# Designing a minibinder for an Acinetobacter AAA family ATPase

The target is an AAA family ATPase from the Acinetobacter calcoaceticus/baumannii complex.

Target sequence: MKIITVANQKGGVGKSTLSMHIGHFAKENNLRVLYVDLDPQGNSGPTLGKQYPNIKPAFELFQNDFKYTDDKNDFLIFSSQKDKRLSDLTGDNGNFKKNLTKLDKYFDICVIDTPPTAGFLQVIAVENTDYVISPLELHDWSYAGLTDFLTLVQNLKQKQVDKPVFLGLLFNRVWKNSTSQKNDLETFKTNEGFKSNLFMKGEVVIPLREIYIKSTKTGLPVWQFKDNSSARAEGKNIKKICKEILQQMKVEV

Starting binder: MTKEEKDQRQVRQLRDAVREVFAEGRLDREMARQLAGLIFPPELMRELLPIIDKFVDDYRAGGRSEEEVLEEYLRDVLEHLRRR

All structures and outcomes here are computed predictions, not experimental measurements.

## The contacts along helices 1 and 2

Trial 1 mutates the binder's glutamate 24 to aspartate and phenylalanine 40 to alanine, and predicted affinity drops sharply from the baseline, the best design so far. Glu24 in helix 1 only grazes target Ala144, as Phe40 in helix 2 does target Gly193, yet the variant has no reliable docked position. Such faint contacts don't explain the loss.

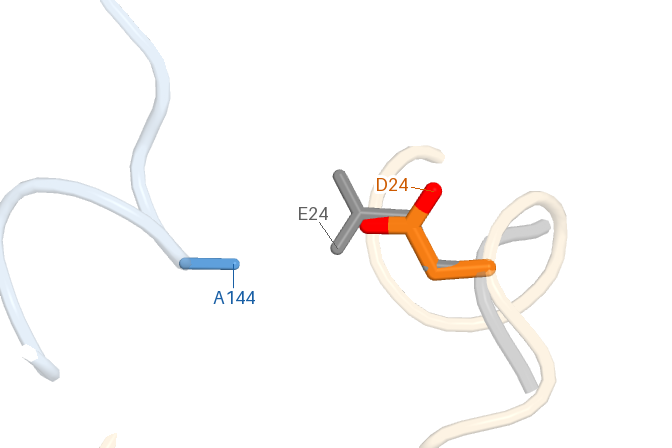
Glutamate 24 to aspartate near target Ala144, with the old side chain gray, the new one orange and target residues blue. In every panel, a dashed line is a polar contact in that particular model; the description keeps to bonds found in a majority of the models.

The way I see it, trial 2, methionine 31 to tryptophan, is a large loss for predicted binding. Met31 in helix 2 rests against target Thr147, while the tryptophan variant cannot be placed with confidence. The rigid ring may be hard to accommodate among these particular binder neighbors.

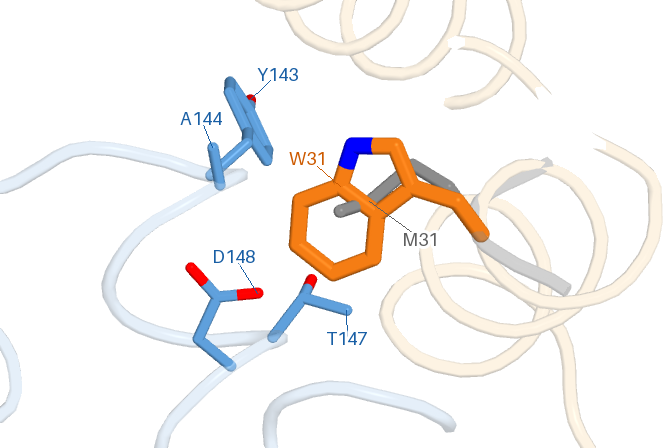
Methionine 31 to tryptophan, overlaid on the earlier pose by target Tyr143, Ala144, Thr147 and Asp148.

For trial 3, isoleucine 39 to tyrosine, the predicted change in binding is a decrease. Ile39 in helix 2 makes a backbone hydrogen bond to target Gly193, and with tyrosine the docking becomes uncertain. Tyrosine offers the same backbone groups, so I suspect side-chain shape. The starting design remains the baseline.

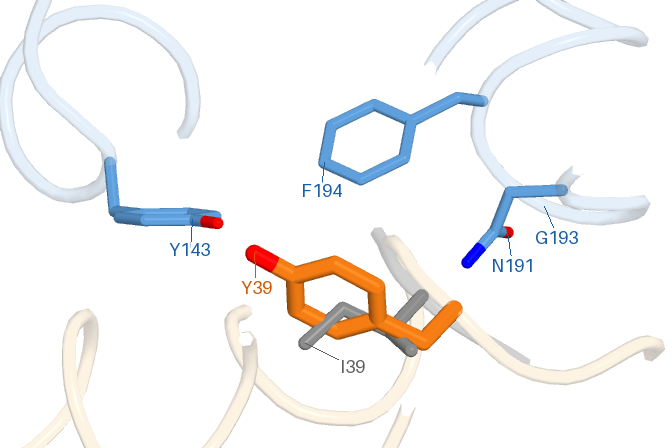
Isoleucine 39 to tyrosine, overlaid on the earlier pose by target Tyr143, Asn191, Gly193 and Phe194.

Trial 4 combines methionine 31 to tryptophan, alanine 32 to leucine, glutamine 34 to asparagine and alanine 36 to valine. Under these helix 2 mutations, predicted affinity rises sharply, and all four enter the baseline. Trp31 keeps methionine's contact with target Thr147, spreads onto Ala144 and hydrogen bonds to Asp148, a natural partner for its ring NH. Asn34 gives up glutamine's packing on target Thr147 and Thr151, but keeps the Thr151 hydrogen bond and adds one to Gln154. Positions 32 and 36 make no lasting target contact before or after.

In helix 1, binder Gln13 trades its hydrogen bond to target Asn191 for packing on Tyr143, while binder Ala17 and Glu20 settle against target Ala144. Since tryptophan alone fares poorly, its benefit seems to depend on one or more of the accompanying mutations.

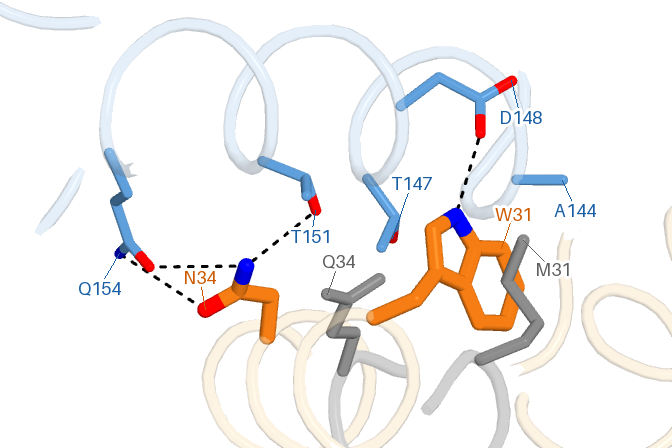
Methionine 31 to tryptophan and glutamine 34 to asparagine, with target Ala144, Thr147, Asp148, Thr151 and Gln154.

I read trial 5, tryptophan 31 to lysine with leucine 35 to serine, as a large predicted loss. Lys31 still touches target Ala144 and forms a salt bridge with Asp148, but loses Thr147. Ser35 replaces leucine's packing on target Tyr143 and Thr147 with a hydrogen bond to Thr147, and helix 1 reverts toward its original contacts. The new polar interactions apparently cannot repay the lost nonpolar coverage.

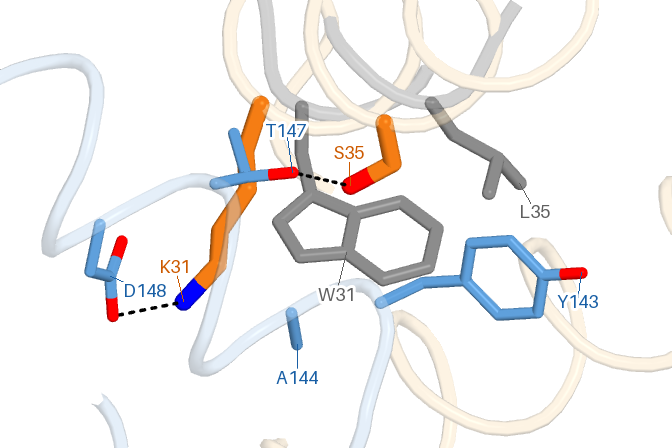
Tryptophan 31 to lysine and leucine 35 to serine, with target Tyr143, Ala144, Thr147 and Asp148.

## The loop after helix 2 and the face toward target Tyr143

With proline 41 to glycine in trial 6, the expected change in binding is an increase, and the mutation joins the baseline. Either residue at this loop position just brushes target Glu192 and Gly193. The new contact is elsewhere, between binder Leu38 and target Phe194. Glycine's flexibility may let the end of helix 2 seat more comfortably.

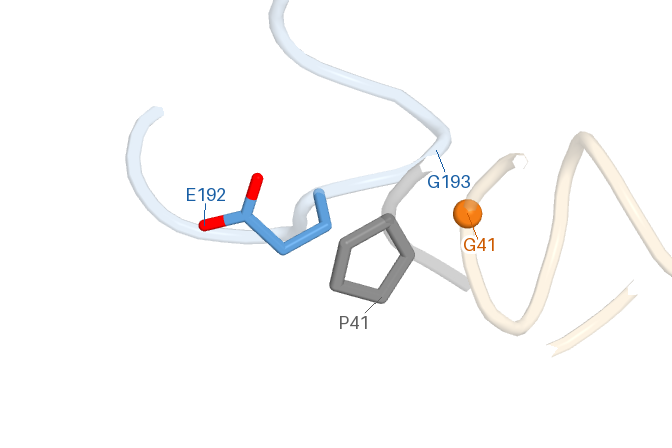
Proline 41 to glycine beside target Glu192 and Gly193.

Under trial 7's tryptophan 31 to threonine, modelled affinity falls a long way. Thr31 keeps none of the ring's contacts with target Ala144, Thr147 and Asp148, presumably because it is too short. Binder Ala17 and Glu20 also leave target Ala144, and binder Asn34 loses its bond to target Gln154, suggesting that Trp31 helps position its neighbors.

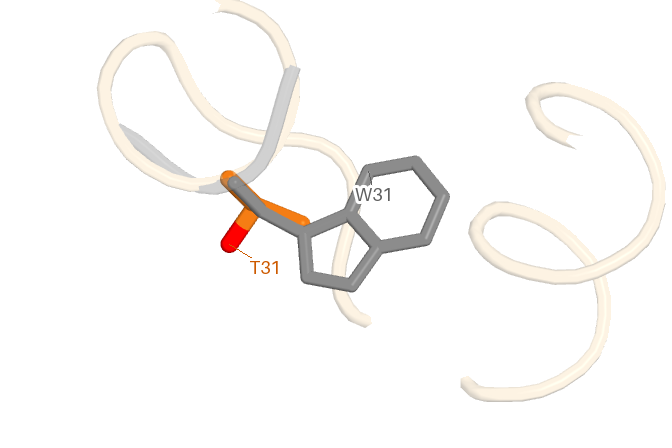
Tryptophan 31 to threonine, with no target residue near enough to draw.

Trial 8 changes glutamate 20 to glutamine, glutamate 30 to alanine, glycine 37 to asparagine and leucine 38 to serine, which I take as a heavy loss for predicted binding. Gln20 preserves the packing on target Ala144, Ala30 drops a faint contact with target Gln154, and position 37 still skims target Gly193. Leu38, however, nestles among target Tyr143, Leu146, Leu150 and Phe194, a hydrophobic patch that small, polar serine hardly reaches. That is the likeliest cause, though it is not isolated.

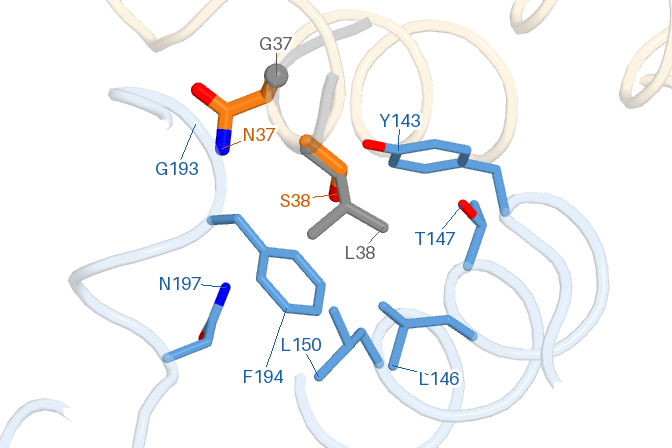
Leucine 38 to serine and glycine 37 to asparagine, with target Tyr143, Leu146, Leu150, Gly193 and Phe194.

For trial 9, isoleucine 39 to phenylalanine, the computed change in binding is a large decrease. In this baseline, Ile39 lies against target Tyr143 and makes a backbone hydrogen bond to Asn191. Phe39 keeps Tyr143 and adds Phe194, but the hydrogen bond goes and the binder shifts, with Ala17 and Glu20 leaving target Ala144. As with tyrosine, a ring here seems to interfere with seating.

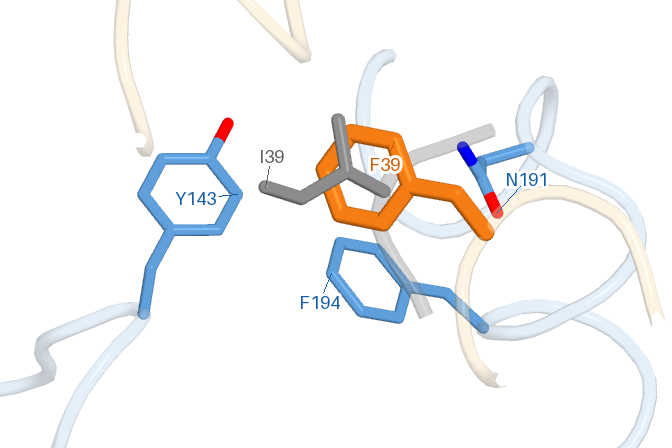
Isoleucine 39 to phenylalanine, with target Tyr143, Asn191 and Phe194.

Trial 10 brings arginine 26 to tyrosine, leucine 35 to asparagine, leucine 38 to alanine and isoleucine 39 to threonine, and predicted affinity moves steeply downward. No dependable pose emerges. Tyrosine cannot reproduce the salt bridge from Arg26, in a binder loop, to target Asp148. The other mutations shrink or add polarity to three side chains that cover target Tyr143, so there are several plausible causes.

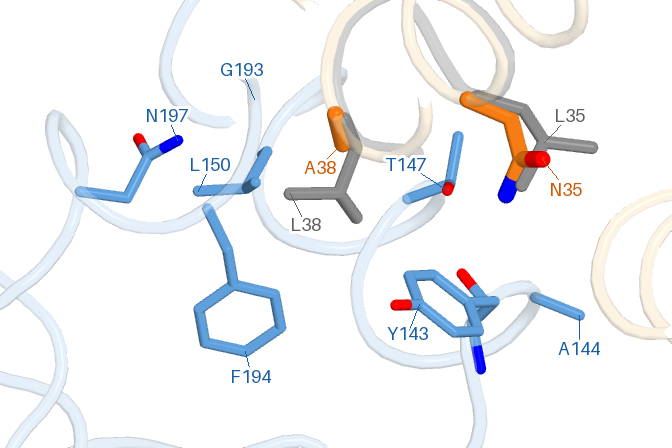
Leucine 38 to alanine and leucine 35 to asparagine, overlaid on the earlier pose by target Tyr143, Thr147, Leu150 and Phe194.

## Helix 1 and its neighbors across the interface

To my eye, trial 11, glutamine 13 to valine, is a major loss for predicted binding. Both residues pack on target Tyr143, but binder Leu38 now loses that ring, Ala17 loses target Ala144, and Asn34 loses target Gln154. New hydrogen bonds from binder Glu20 and Leu38 to the target backbone do not compensate. Valine is shorter and less comfortable in a helix, which may disturb the surrounding fit.

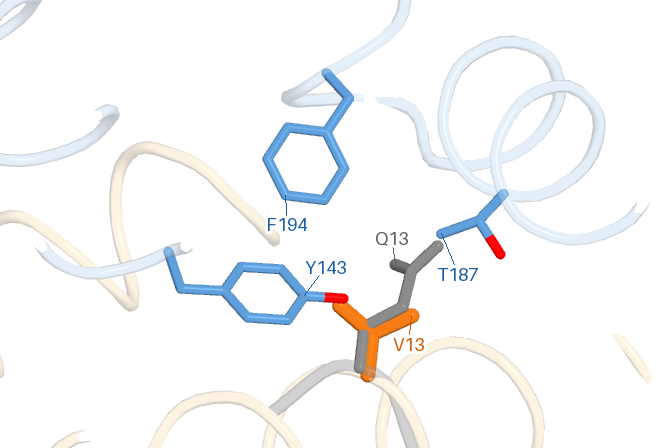
Glutamine 13 to valine, with target Tyr143, Thr187 and Phe194.

Trial 12 makes arginine 9 to lysine, alanine 17 to valine, glycine 37 to glutamate and leucine 38 to lysine, and the predicted change in binding is a steep decrease. The model finds no convincing placement. Arg9 and Gly37 have only glancing target contacts to lose. I am more suspicious of Val17, which adds bulk where alanine meets target Ala144, and of Lys38, which would bring a charge to the hydrophobic patch.

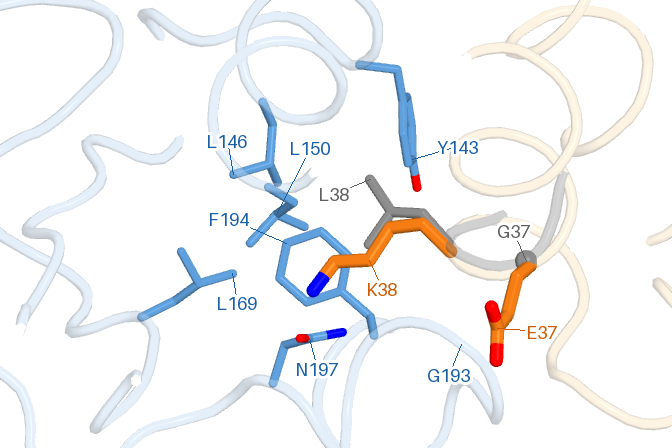
Leucine 38 to lysine and glycine 37 to glutamate, overlaid on the earlier pose by target Tyr143, Leu146, Leu150 and Phe194.

Under tryptophan 31 to phenylalanine in trial 13, expected affinity drops substantially. Phe31 still covers target Ala144 and Thr147, but has no donor for Asp148. Binder Gln13 also lets go of target Tyr143, and Ala17 and Glu20 leave target Ala144. An aromatic ring is evidently not enough: tryptophan's hydrogen bond, its greater size or both appear to matter.

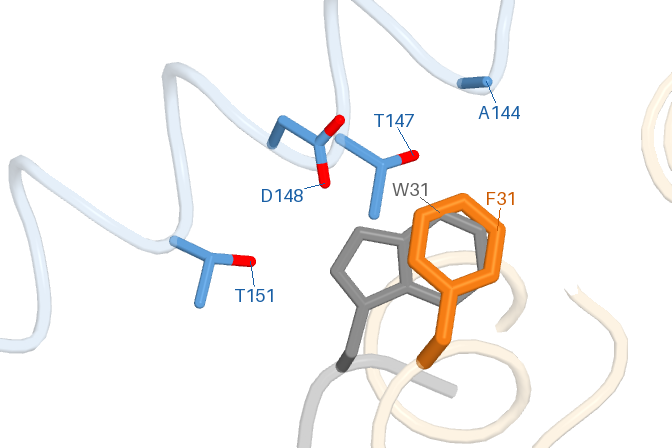
Tryptophan 31 to phenylalanine, with target Ala144, Thr147, Asp148 and Thr151.

Trial 14 tries alanine 17 to leucine, valine 21 to tyrosine, leucine 35 to proline and isoleucine 39 to arginine, and I see a large predicted loss. The binder has no trustworthy pose. Positions 17 and 21 both grow beside target Ala144, while Leu35 and Ile39, which pack on target Tyr143, give way to a helix breaker and a long charged chain. Any of these could be responsible.

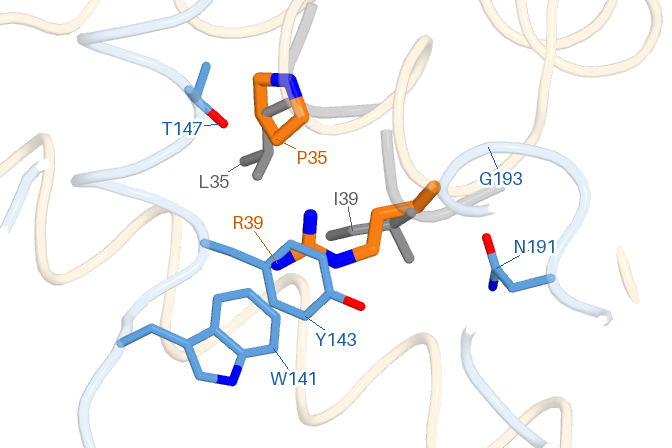
Isoleucine 39 to arginine and leucine 35 to proline, overlaid on the earlier pose by target Trp141, Tyr143, Thr147 and Asn191.

In trial 15, with glutamate 20 to threonine, tryptophan 31 to glutamine, leucine 35 to methionine and glycine 41 to tyrosine, the modelled change in binding is a large decrease. Docking is again uncertain. The mutations replace the binder's Glu20, Trp31 and Leu35, which together cover target Tyr143, Ala144 and Thr147, as well as the flexible loop glycine. Earlier trials make losing Trp31 and Gly41 suspect, but the effects cannot be separated.

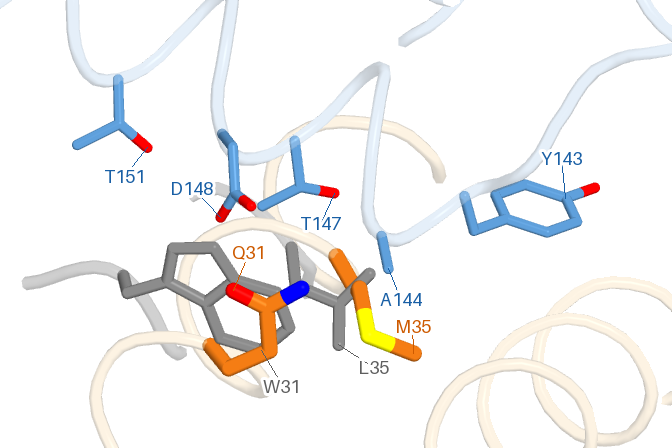
Tryptophan 31 to glutamine and leucine 35 to methionine, with target Tyr143, Ala144, Thr147 and Asp148.

## The edges of the interface

Under trial 16's glutamate 30 to lysine and isoleucine 39 to leucine, predicted affinity moves downward. Glu30 only skims target Gln154, whereas Lys30 packs against it and hydrogen bonds to Asn155 and Gln158. Leu39 retains isoleucine's contacts with target Tyr143 and Asn191. The contacts don't account for this decline, and added hydrogen bonds clearly guarantee nothing.

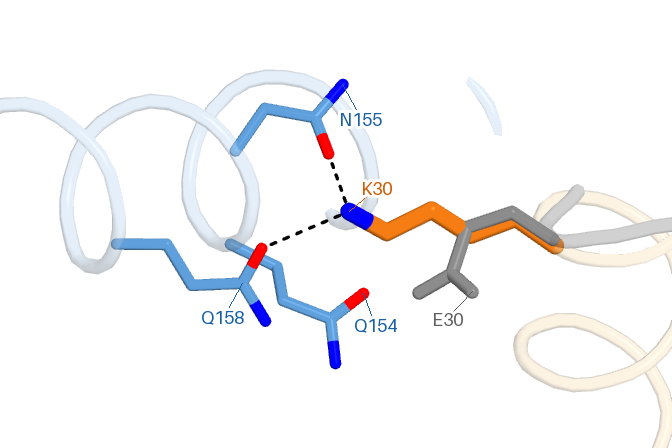
Glutamate 30 to lysine, with target Gln154, Asn155 and Gln158.

The way I see it, trial 17, glycine 37 to lysine with valine 56 to isoleucine, is a gain for predicted binding, and both mutations pass into the baseline. Lys37 keeps glycine's light touch on target Gly193 and adds another on Gln154. Position 56, in helix 3, has no persistent target contact either way. These contacts explain little, although lysine could steady helix 2 and isoleucine could improve packing within the binder.

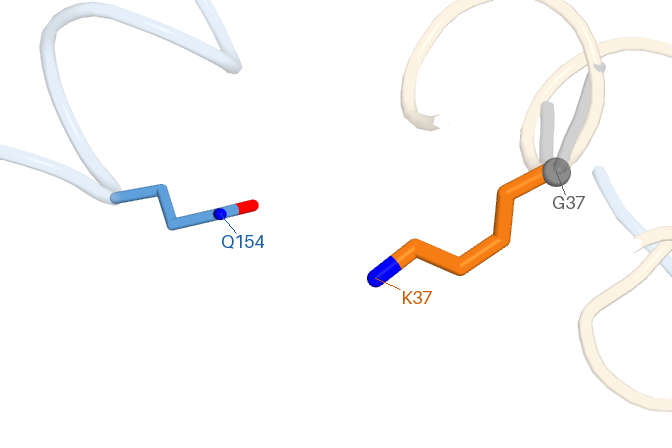
Glycine 37 to lysine near target Gln154.

For trial 18, lysine 6 to glutamine with aspartate 7 to alanine, predicted binding is essentially unchanged, so the baseline stays. Neither helix 1 position holds a target contact before or after, which fits the indifference to losing their charges.

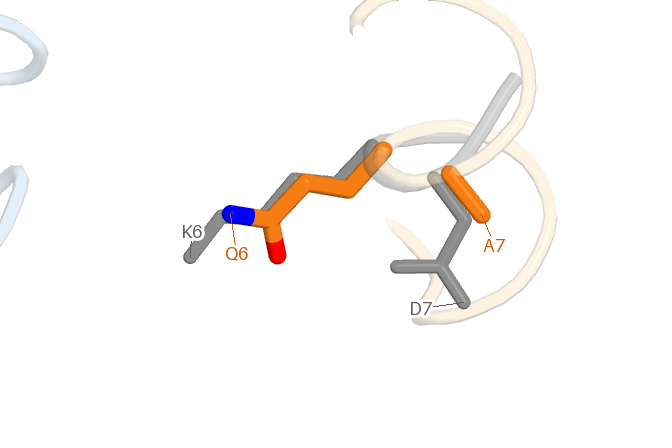
Lysine 6 to glutamine and aspartate 7 to alanine, with no target residue near enough to draw.

## What this target wants from a binder

The best design comes from trial 17 and carries the mutations of trials 4, 6 and 17. Its interface is confidently modelled, and its predicted binding is far better than the starting design's.

Final binder: MTKEEKDQRQVRQLRDAVREVFAEGRLDREWLRNLVKLIFGPELMRELLPIIDKFIDDYRAGGRSEEEVLEEYLRDVLEHLRRR

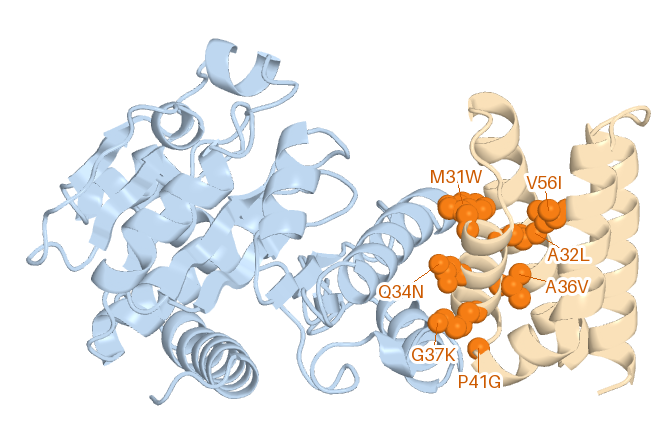
The final complex, with the target pale blue, the binder pale orange and side chains that differ from the start as orange spheres.

The predictions favor a nonpolar face on binder helix 2. Leu35 covers target Tyr143 and Thr147, Leu38 fills the patch formed by target Tyr143, Leu146, Leu150 and Phe194, and Ile39 meets target Tyr143 while its backbone bonds to Asn191. At binder position 31 they favor tryptophan, which both covers target Ala144 and Thr147 and bonds to Asp148, but it pays off only in designs that also carry Leu32, Asn34 and Val36.

Around that face, the preferred binder has Arg26 pairing with target Asp148, Asn34 bonding to target Thr151, and Gln13, a small Ala17 and Glu20 lying along target Tyr143 and Ala144. Glycine is favored over proline at binder position 41, and Lys37 and Ile56 help as a pair.

In the binder, the predictions argue against rings at 39, valine at 13 and smaller replacements for Trp31. On the weaker evidence of combined mutations, they also disfavor polar or charged residues at 35 and 38, and extra bulk at 17.